Interviewer: The target is small ribosomal subunit protein uS8B: MVRMNVLADALKCINNAEKRGKRQVLLRPCSKVIIKFLTVMMKHGYIGEFEIVEDHRAGKIVVNLTGRLNKCGVISPRFDAPINDIEKWTNNLLPSRQFGYVVLTTSGGIMDHEEARRKHLGGKILGFFF

The starting minibinder is: SEKELEEKLERELRKLVKEAMKLLRKIEKKHGKKADKKFMKKLAKQVAAEGVNPAELRKAIREVKKLIRELKEELAQ

Predicted structure:
Amino acid sequence: MVRMNVLADALKCINNAEKRGKRQVLLRPCSKVIIKFLTVMMKHGYIGEFEIVEDHRAGKIVVNLTGRLNKCGVISPRFDAPINDIEKWTNNLLPSRQFGYVVLTTSGGIMDHEEARRKHLGGKILGFFF
Amino acid sequence: SEKELEEKLERELRKLVKEAMKLLRKIEKKHGKKADKKFMKKLAKQVAAEGVNPAELRKAIREVKKLIRELKEELAQ
Repeated sequence: MVRMNVLADALKCINNAEKRGKRQVLLRPCSKVIIKFLTVMMKHGYIGEFEIVEDHRAGKIVVNLTGRLNKCGVISPRFDAPINDIEKWTNNLLPSRQFGYVVLTTSGGIMDHEEARRKHLGGKILGFFF
Repeated sequence: SEKELEEKLERELRKLVKEAMKLLRKIEKKHGKKADKKFMKKLAKQVAAEGVNPAELRKAIREVKKLIRELKEELAQ
């Protein structure tokens, strides 16, 4: 998809739910890109576990919220980020060098900027969270 | 259709961001990392979005074009 509507909508729902102090949020539709993005966030402890609910359509996701997430968002459209540009993006999208992650789609899959650096992979920027 | 309009605007924004990144690399070489960071922060602000629609895309395009003019002026000095 050329545009990021479903991912952007999902992350907006998460932001709104965190601002309101909700402990859970329902996302729809379910997509592979959304699941992989959520997996990176959960890996770093910014959200709790999430469950995929099959409804014989595009599916739904129930996400448990921990209150640790300050903001998540998409970068639209997906820009090419050679490995040398990743640091520029992280320095300017994240509040500091020590907090938050930029999420990329690479030839090795969807991963955060630290994993991409370790694997020497560039890619396209999907979004960020902190 | 709205999908075709969004795709056209996204292609234009992607092209402009690519041009801006090229100019930012030249700024870093000429004026150092501090100057590069100033302009990069402006660029990052325009592409970080909670939602995507034609109005936001048009605004981002206008702002990135303005940024490109500023970068070219800085490089010409």

Designer: All structures and binding outcomes here are computed, not measured.

Interviewer: Binder Leu43, in helix 2, rests against target Trp89. Would changing Leu43 to Lys be an upgrade?

Designer: No, a large predicted downgrade, with no reliable bound arrangement. A charged side chain probably suits that aromatic surface poorly.

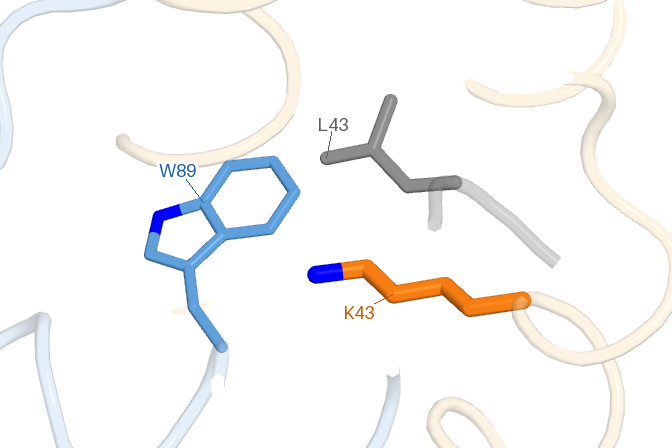
Leu43 to Lys beside target Trp89, overlaid on the parent's pose, with the old side chain gray, the new orange and target residues blue. In every panel, a dashed line is a polar contact in that particular model; the text counts only contacts that most of the models share.

Interviewer: Nearby, binder Met40 touches target Lys88, Trp89 and Asn92. Does the Met40 to Lys variant hold on as well?

Designer: No, it is predicted to hold far less well, and its placement becomes uncertain. This patch likely needs methionine's nonpolar cover, and target Lys88 may repel another lysine.

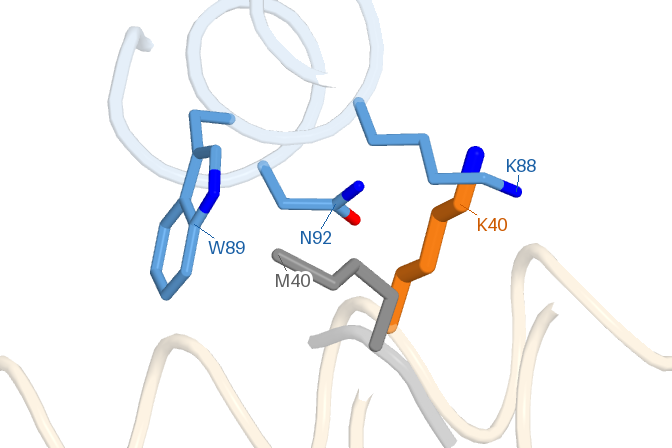
Met40 to Lys, overlaid on the parent's pose, with target Lys88, Trp89 and Asn92.

Interviewer: Binder Val17, in helix 1, touches target Phe79, while binder loop residue Ala49 shares a backbone hydrogen bond with target Val74. True or false: Val17 to Trp with Ala49 to Ile weakens predicted binding.

Designer: True, greatly, and no convincing complex emerges. Either larger side chain could crowd the interface.

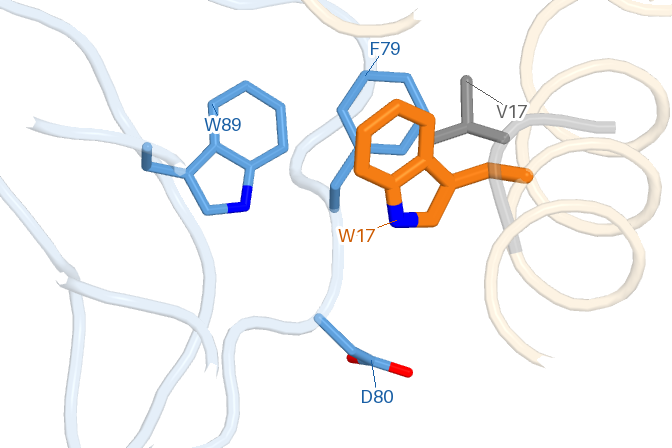
Val17 to Trp with target Phe79, Asp80 and Trp89.

Interviewer: Binder Glu56, in helix 3, has no consistent target contact. Would Glu56 to Phe be an upgrade?

Designer: Yes, a predicted upgrade, and this becomes the parent sequence. Phe56 only grazes target Ser76, but binder Val52 now settles against that serine, so the benefit may be indirect.

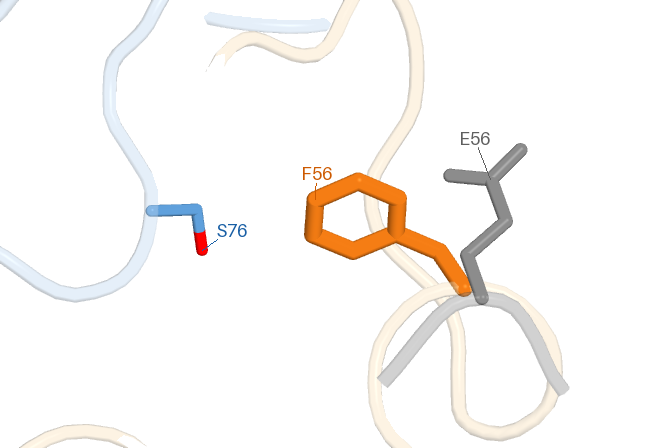
Glu56 to Phe beside target Ser76.

Interviewer: Binder Val17 now touches target Phe79 and Trp89. Does Val17 to Tyr keep the same hold?

Designer: No, the predicted hold is weaker. Tyrosine keeps both contacts and hydrogen-bonds to Trp89, but binder Arg14 loses target Phe79, and binder Met21 loses target Asp85 and Trp89. The ring seems to displace its neighbors.

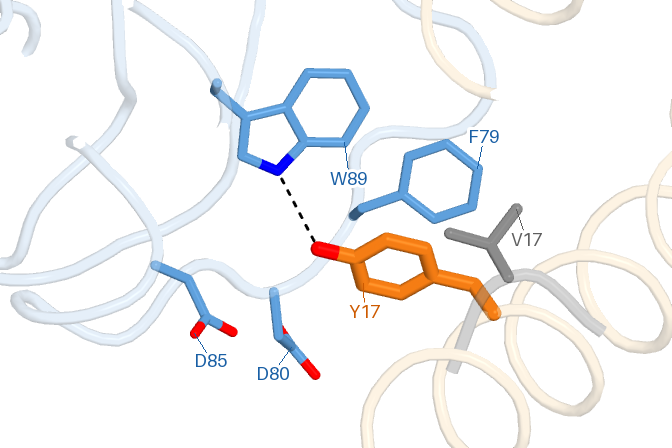
Val17 to Tyr with target Phe79, Asp80, Asp85 and Trp89.

Interviewer: Binder Lys41, in helix 2, just brushes target Asn92. True or false: Lys41 to Ile weakens predicted binding.

Designer: True, by a wide margin, leaving no dependable placement. So faint a contact doesn't explain the loss.

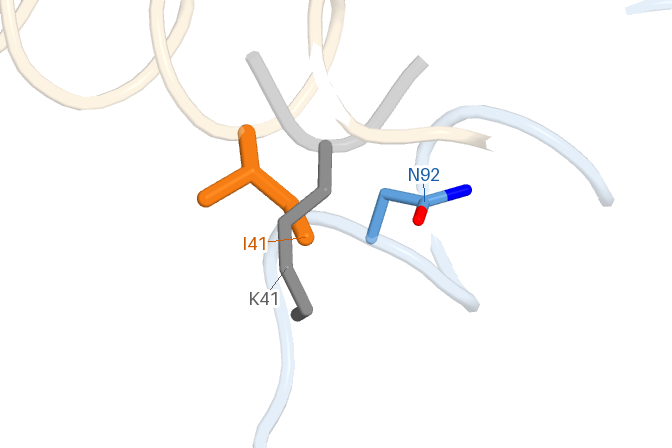
Lys41 to Ile, overlaid on the parent's pose, near target Asn92.

Interviewer: Suppose binder Phe56, which grazes target Ser76, is replaced. Is Phe56 to Arg an upgrade?

Designer: No, more of a wash in the prediction, so Phe56 stays. Arginine hydrogen-bonds to the Ser76 backbone, while binder Val52 loses that serine. The two effects may cancel.

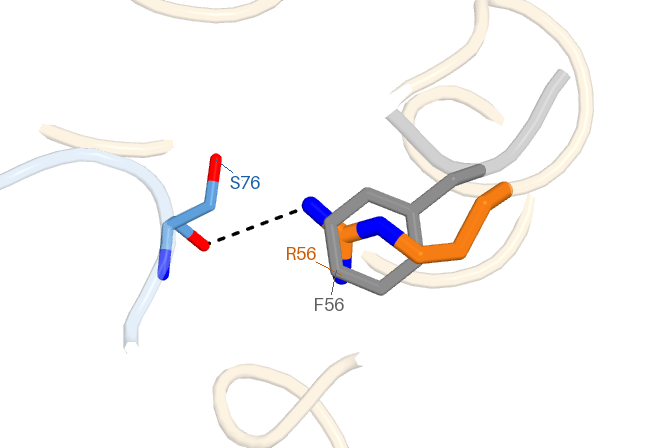
Phe56 to Arg beside target Ser76.

Interviewer: Binder Leu13, in helix 1, touches target Pro77, and binder loop residue Gly51 skims target Ala8. With Leu13 to Ala and Gly51 to Glu, does it hold as well?

Designer: Yes, and the predicted hold is even better, so both join the parent sequence. Ala13 still touches Pro77, and Glu51 forms a salt bridge with target Lys12. Binder Glu10 gains a hydrogen bond to target Arg78's backbone, and binder Glu50 pairs with target Lys71. Binder Val17 trades target Trp89 for Pro77, while binder Ala44 loses target Leu93. Closer fit and charge pairing could each help, but this step doesn't separate them.

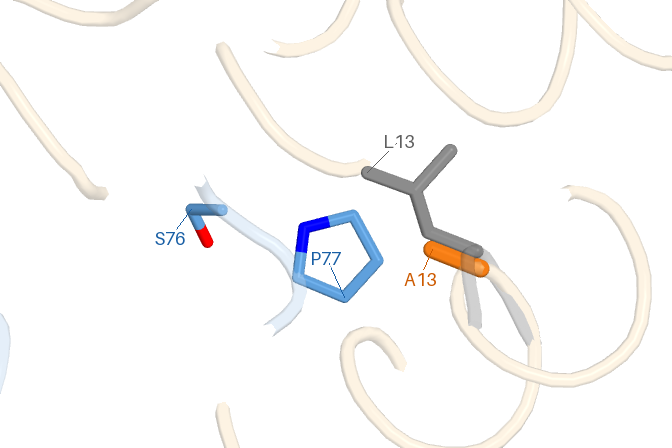
Leu13 to Ala with target Ser76 and Pro77.

Interviewer: Binder Ala49 has that backbone bond to target Val74. True or false: Ala49 to Phe weakens predicted binding.

Designer: True, severely. The bond survives and the ring reaches target Ser76, but binder Glu10, Arg14 and Val52 each lose a contact. Despite gains elsewhere, the bulk probably shifts the binder unfavorably.

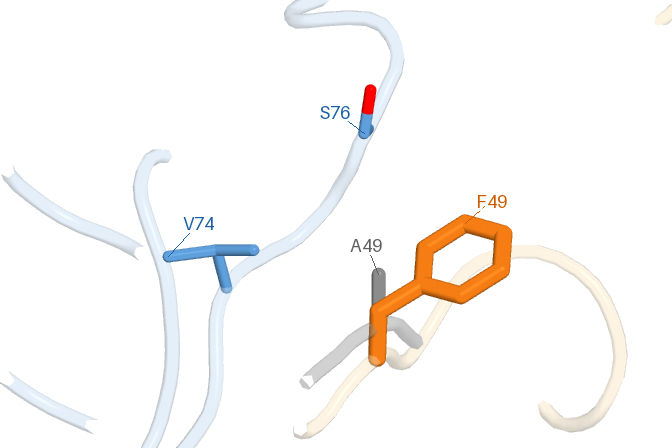
Ala49 to Phe with target Val74 and Ser76.

Interviewer: Binder Ala44, in helix 2, lies against target Trp89 and Asn92. Would Ala44 to Met be an upgrade?

Designer: No, a large predicted downgrade. Methionine adds target Leu93, but binder Glu50's salt bridge to target Lys71 disappears. The helices likely sit too close for a long side chain.

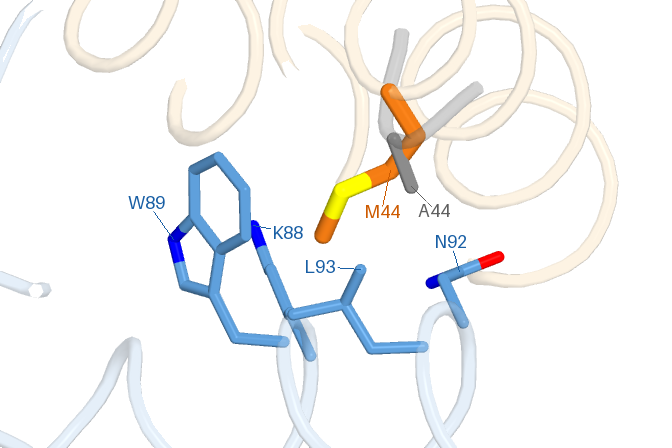
Ala44 to Met with target Lys88, Trp89, Asn92 and Leu93.

Interviewer: In the binder's loop, Ala49 bonds to target Val74 and Glu50 pairs with target Lys71. Does Ala49 to Met with Glu50 to Asp preserve the hold?

Designer: No, it is predicted to hold less well. Met49 keeps the backbone bond and meets target Ser76, which binder Phe56 loses. Asp50 hardly reaches Lys71. Crowding, the shorter acid or both may be responsible.

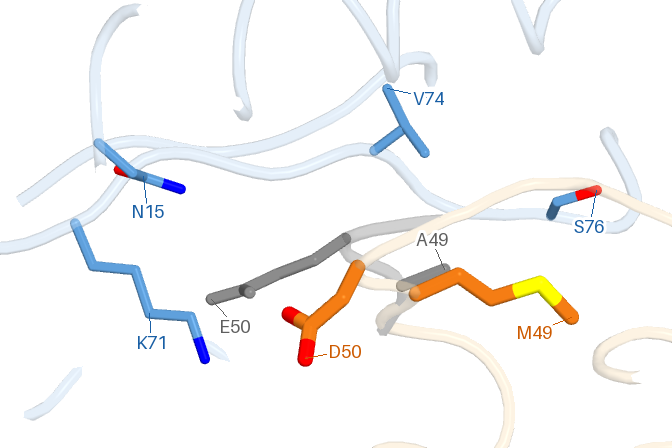
Glu50 to Asp and Ala49 to Met with target Asn15, Lys71, Val74 and Ser76.

Interviewer: Binder Ala13 sits against target Pro77. True or false: Ala13 to Ile weakens predicted binding.

Designer: True, substantially. Isoleucine still touches Pro77, but the contacts that binder Glu10, Val17 and Glu50 gain alongside Ala13 vanish. A small residue probably lets helix 1 approach the target's loop.

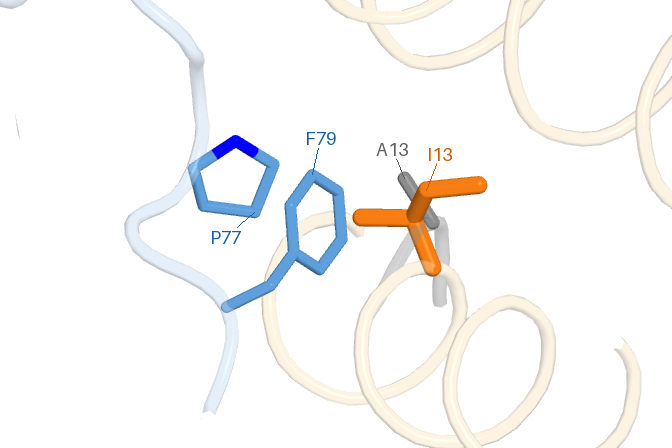
Ala13 to Ile with target Pro77 and Phe79.

Interviewer: Binder Val17 currently touches target Pro77 and Phe79. Would Val17 to Leu be an upgrade?

Designer: No, a steep predicted downgrade, without a trustworthy bound structure. Leucine is also hydrophobic, so size and shape seem to matter here.

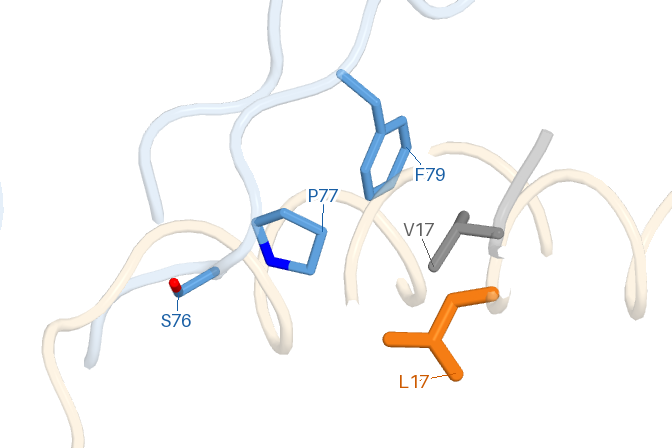
Val17 to Leu, overlaid on the parent's pose, with target Ser76, Pro77 and Phe79.

Interviewer: Binder Val47, in helix 2, touches target Ile75 and Trp89 and bonds backbone to backbone with target Ser76. Does Val47 to Met hold as well?

Designer: Yes, about as well in the prediction, and Val47 stays. Methionine keeps those interactions and adds packing against target Ser76 and Pro77, while binder Glu50's salt bridge goes. There appears to be spare room here.

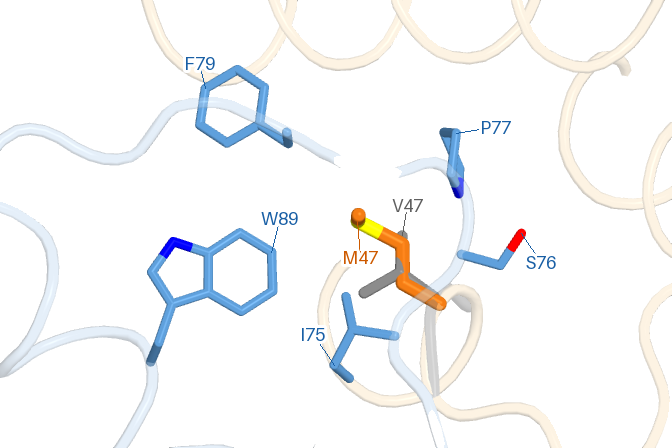
Val47 to Met with target Ile75, Ser76, Pro77, Phe79 and Trp89.

Interviewer: Binder Arg25, in helix 1, forms a salt bridge with target Asp85, and binder Ala49 bonds to target Val74. True or false: Arg25 to Asn with Ala49 to Met weakens predicted binding.

Designer: True, sharply, and the binder has no clear placement. Losing the charge pair may compound crowding in the loop, though neither change is isolated.

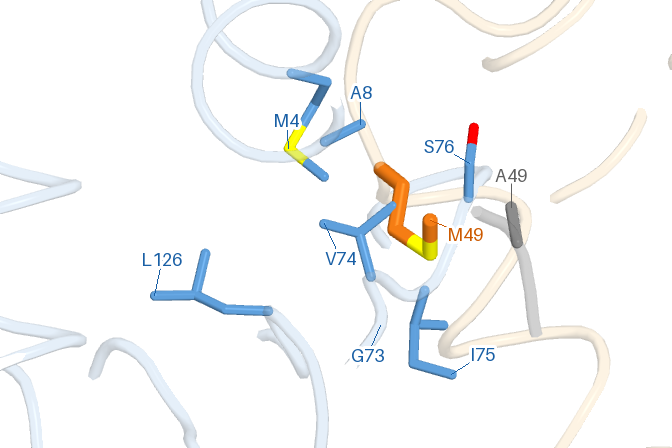
Ala49 to Met, overlaid on the parent's pose, with target residues including Gly73, Val74, Ile75 and Ser76.

Interviewer: Binder Lys3, in helix 1, brushes target Val2, and binder Ala44 meets target Trp89 and Asn92. Would Lys3 to Met with Ala44 to Tyr be an upgrade?

Designer: No, a major predicted downgrade. Met3 grazes target Arg3, and Tyr44 adds target Lys88. Bulk at position 44 is the likelier cause, given the methionine result there, but Met3 could contribute.

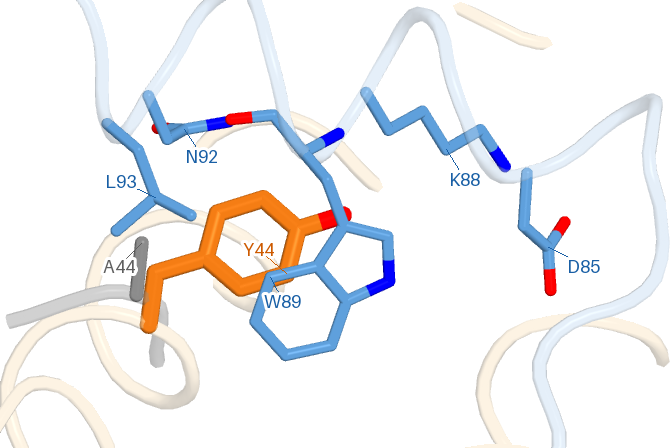
Ala44 to Tyr with target Asp85, Lys88, Trp89, Asn92 and Leu93.

Interviewer: Binder Asp36, in helix 2, forms a salt bridge with target Lys88. Does Asp36 to Glu hold as well?

Designer: Yes, it is predicted to hold even better, and enters the parent sequence. Glutamate keeps the bridge and also lies against Lys88, probably thanks to its extra reach. Binder Ala44 regains target Leu93, though binder Glu50's bridge is lost.

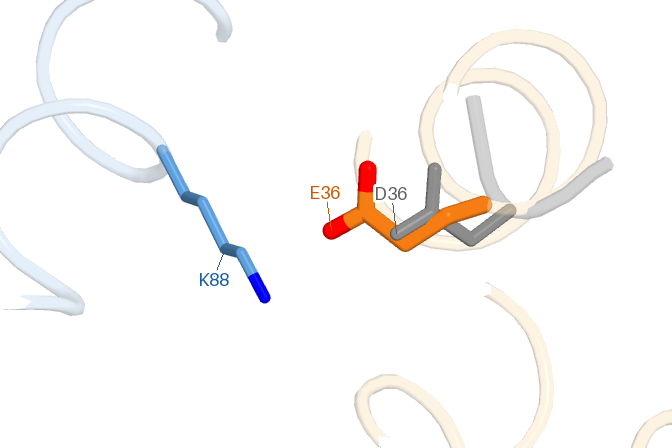
Asp36 to Glu beside target Lys88.

Interviewer: Binder Gln46, in helix 2, skims target Ser76, while binder Ala55, in helix 3, lacks a regular target partner. True or false: Gln46 to Glu with Ala55 to Lys weakens predicted binding.

Designer: False, it is about the same, and neither is kept. Binder Val47 loses a contact with target Phe79, but neither new residue consistently touches the target, which may explain the tolerance.

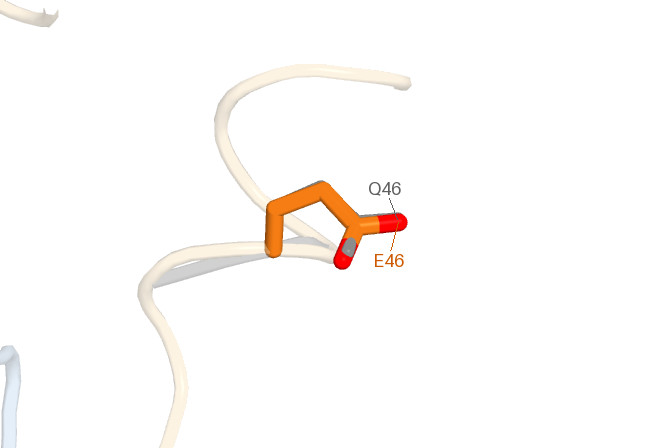
Gln46 to Glu, with no target residue close enough to draw.

Interviewer: Binder loop residue Val52 rests on target Ser76. Would Val52 to Tyr be an upgrade?

Designer: No, a predicted downgrade. Tyrosine also reaches target Met4 and Asn5, but binder Lys3 ends up near target Arg3. Repulsion may outweigh the added packing.

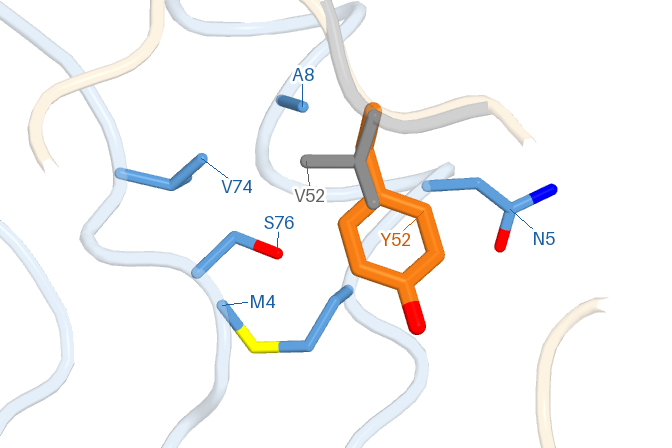
Val52 to Tyr with target Met4, Asn5, Ala8, Val74 and Ser76.

Interviewer: Which design ranks best overall?

Designer: The one combining Leu13 to Ala, Asp36 to Glu, Gly51 to Glu and Glu56 to Phe. It has a confidently modelled interface and is predicted to bind far better than the start: SEKELEEKLEREARKLVKEAMKLLRKIEKKHGKKAEKKFMKKLAKQVAAEEVNPAFLRKAIREVKKLIRELKEELAQ

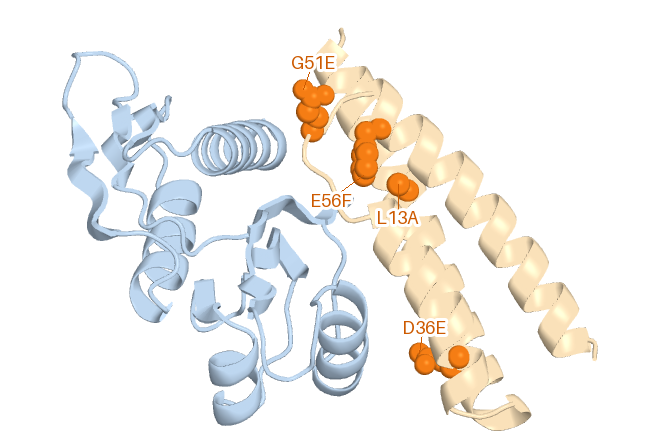
The final complex, with the target pale blue, the binder pale orange and side chains that differ from the start as orange spheres.

Interviewer: What does this target want from a binder?

Designer: The predictions favor a closely fitted hydrophobic center. Binder Met21, Met40, Leu43 and Val47 cover target Trp89, while binder Ala13, Arg14 and Val17 meet the target's Pro77 and Phe79 loop. Binder positions 47 and 49 make backbone bonds to the target's strand.

Around that center they favor complementary charges: binder Arg25 with target Asp85, binder Glu28 and Glu36 with target Lys88, and binder Glu51 with target Lys12. In the binder, glutamate beats aspartate at 36, valine or methionine suits 47, and phenylalanine or arginine suits 56.

They also favor keeping the binder's alanines at 13, 44 and 49, its valines at 17 and 52, and Lys41. Avoid lysine at 40 or 43, and avoid enlarging those small residues, where extra contacts can come with weaker predicted binding.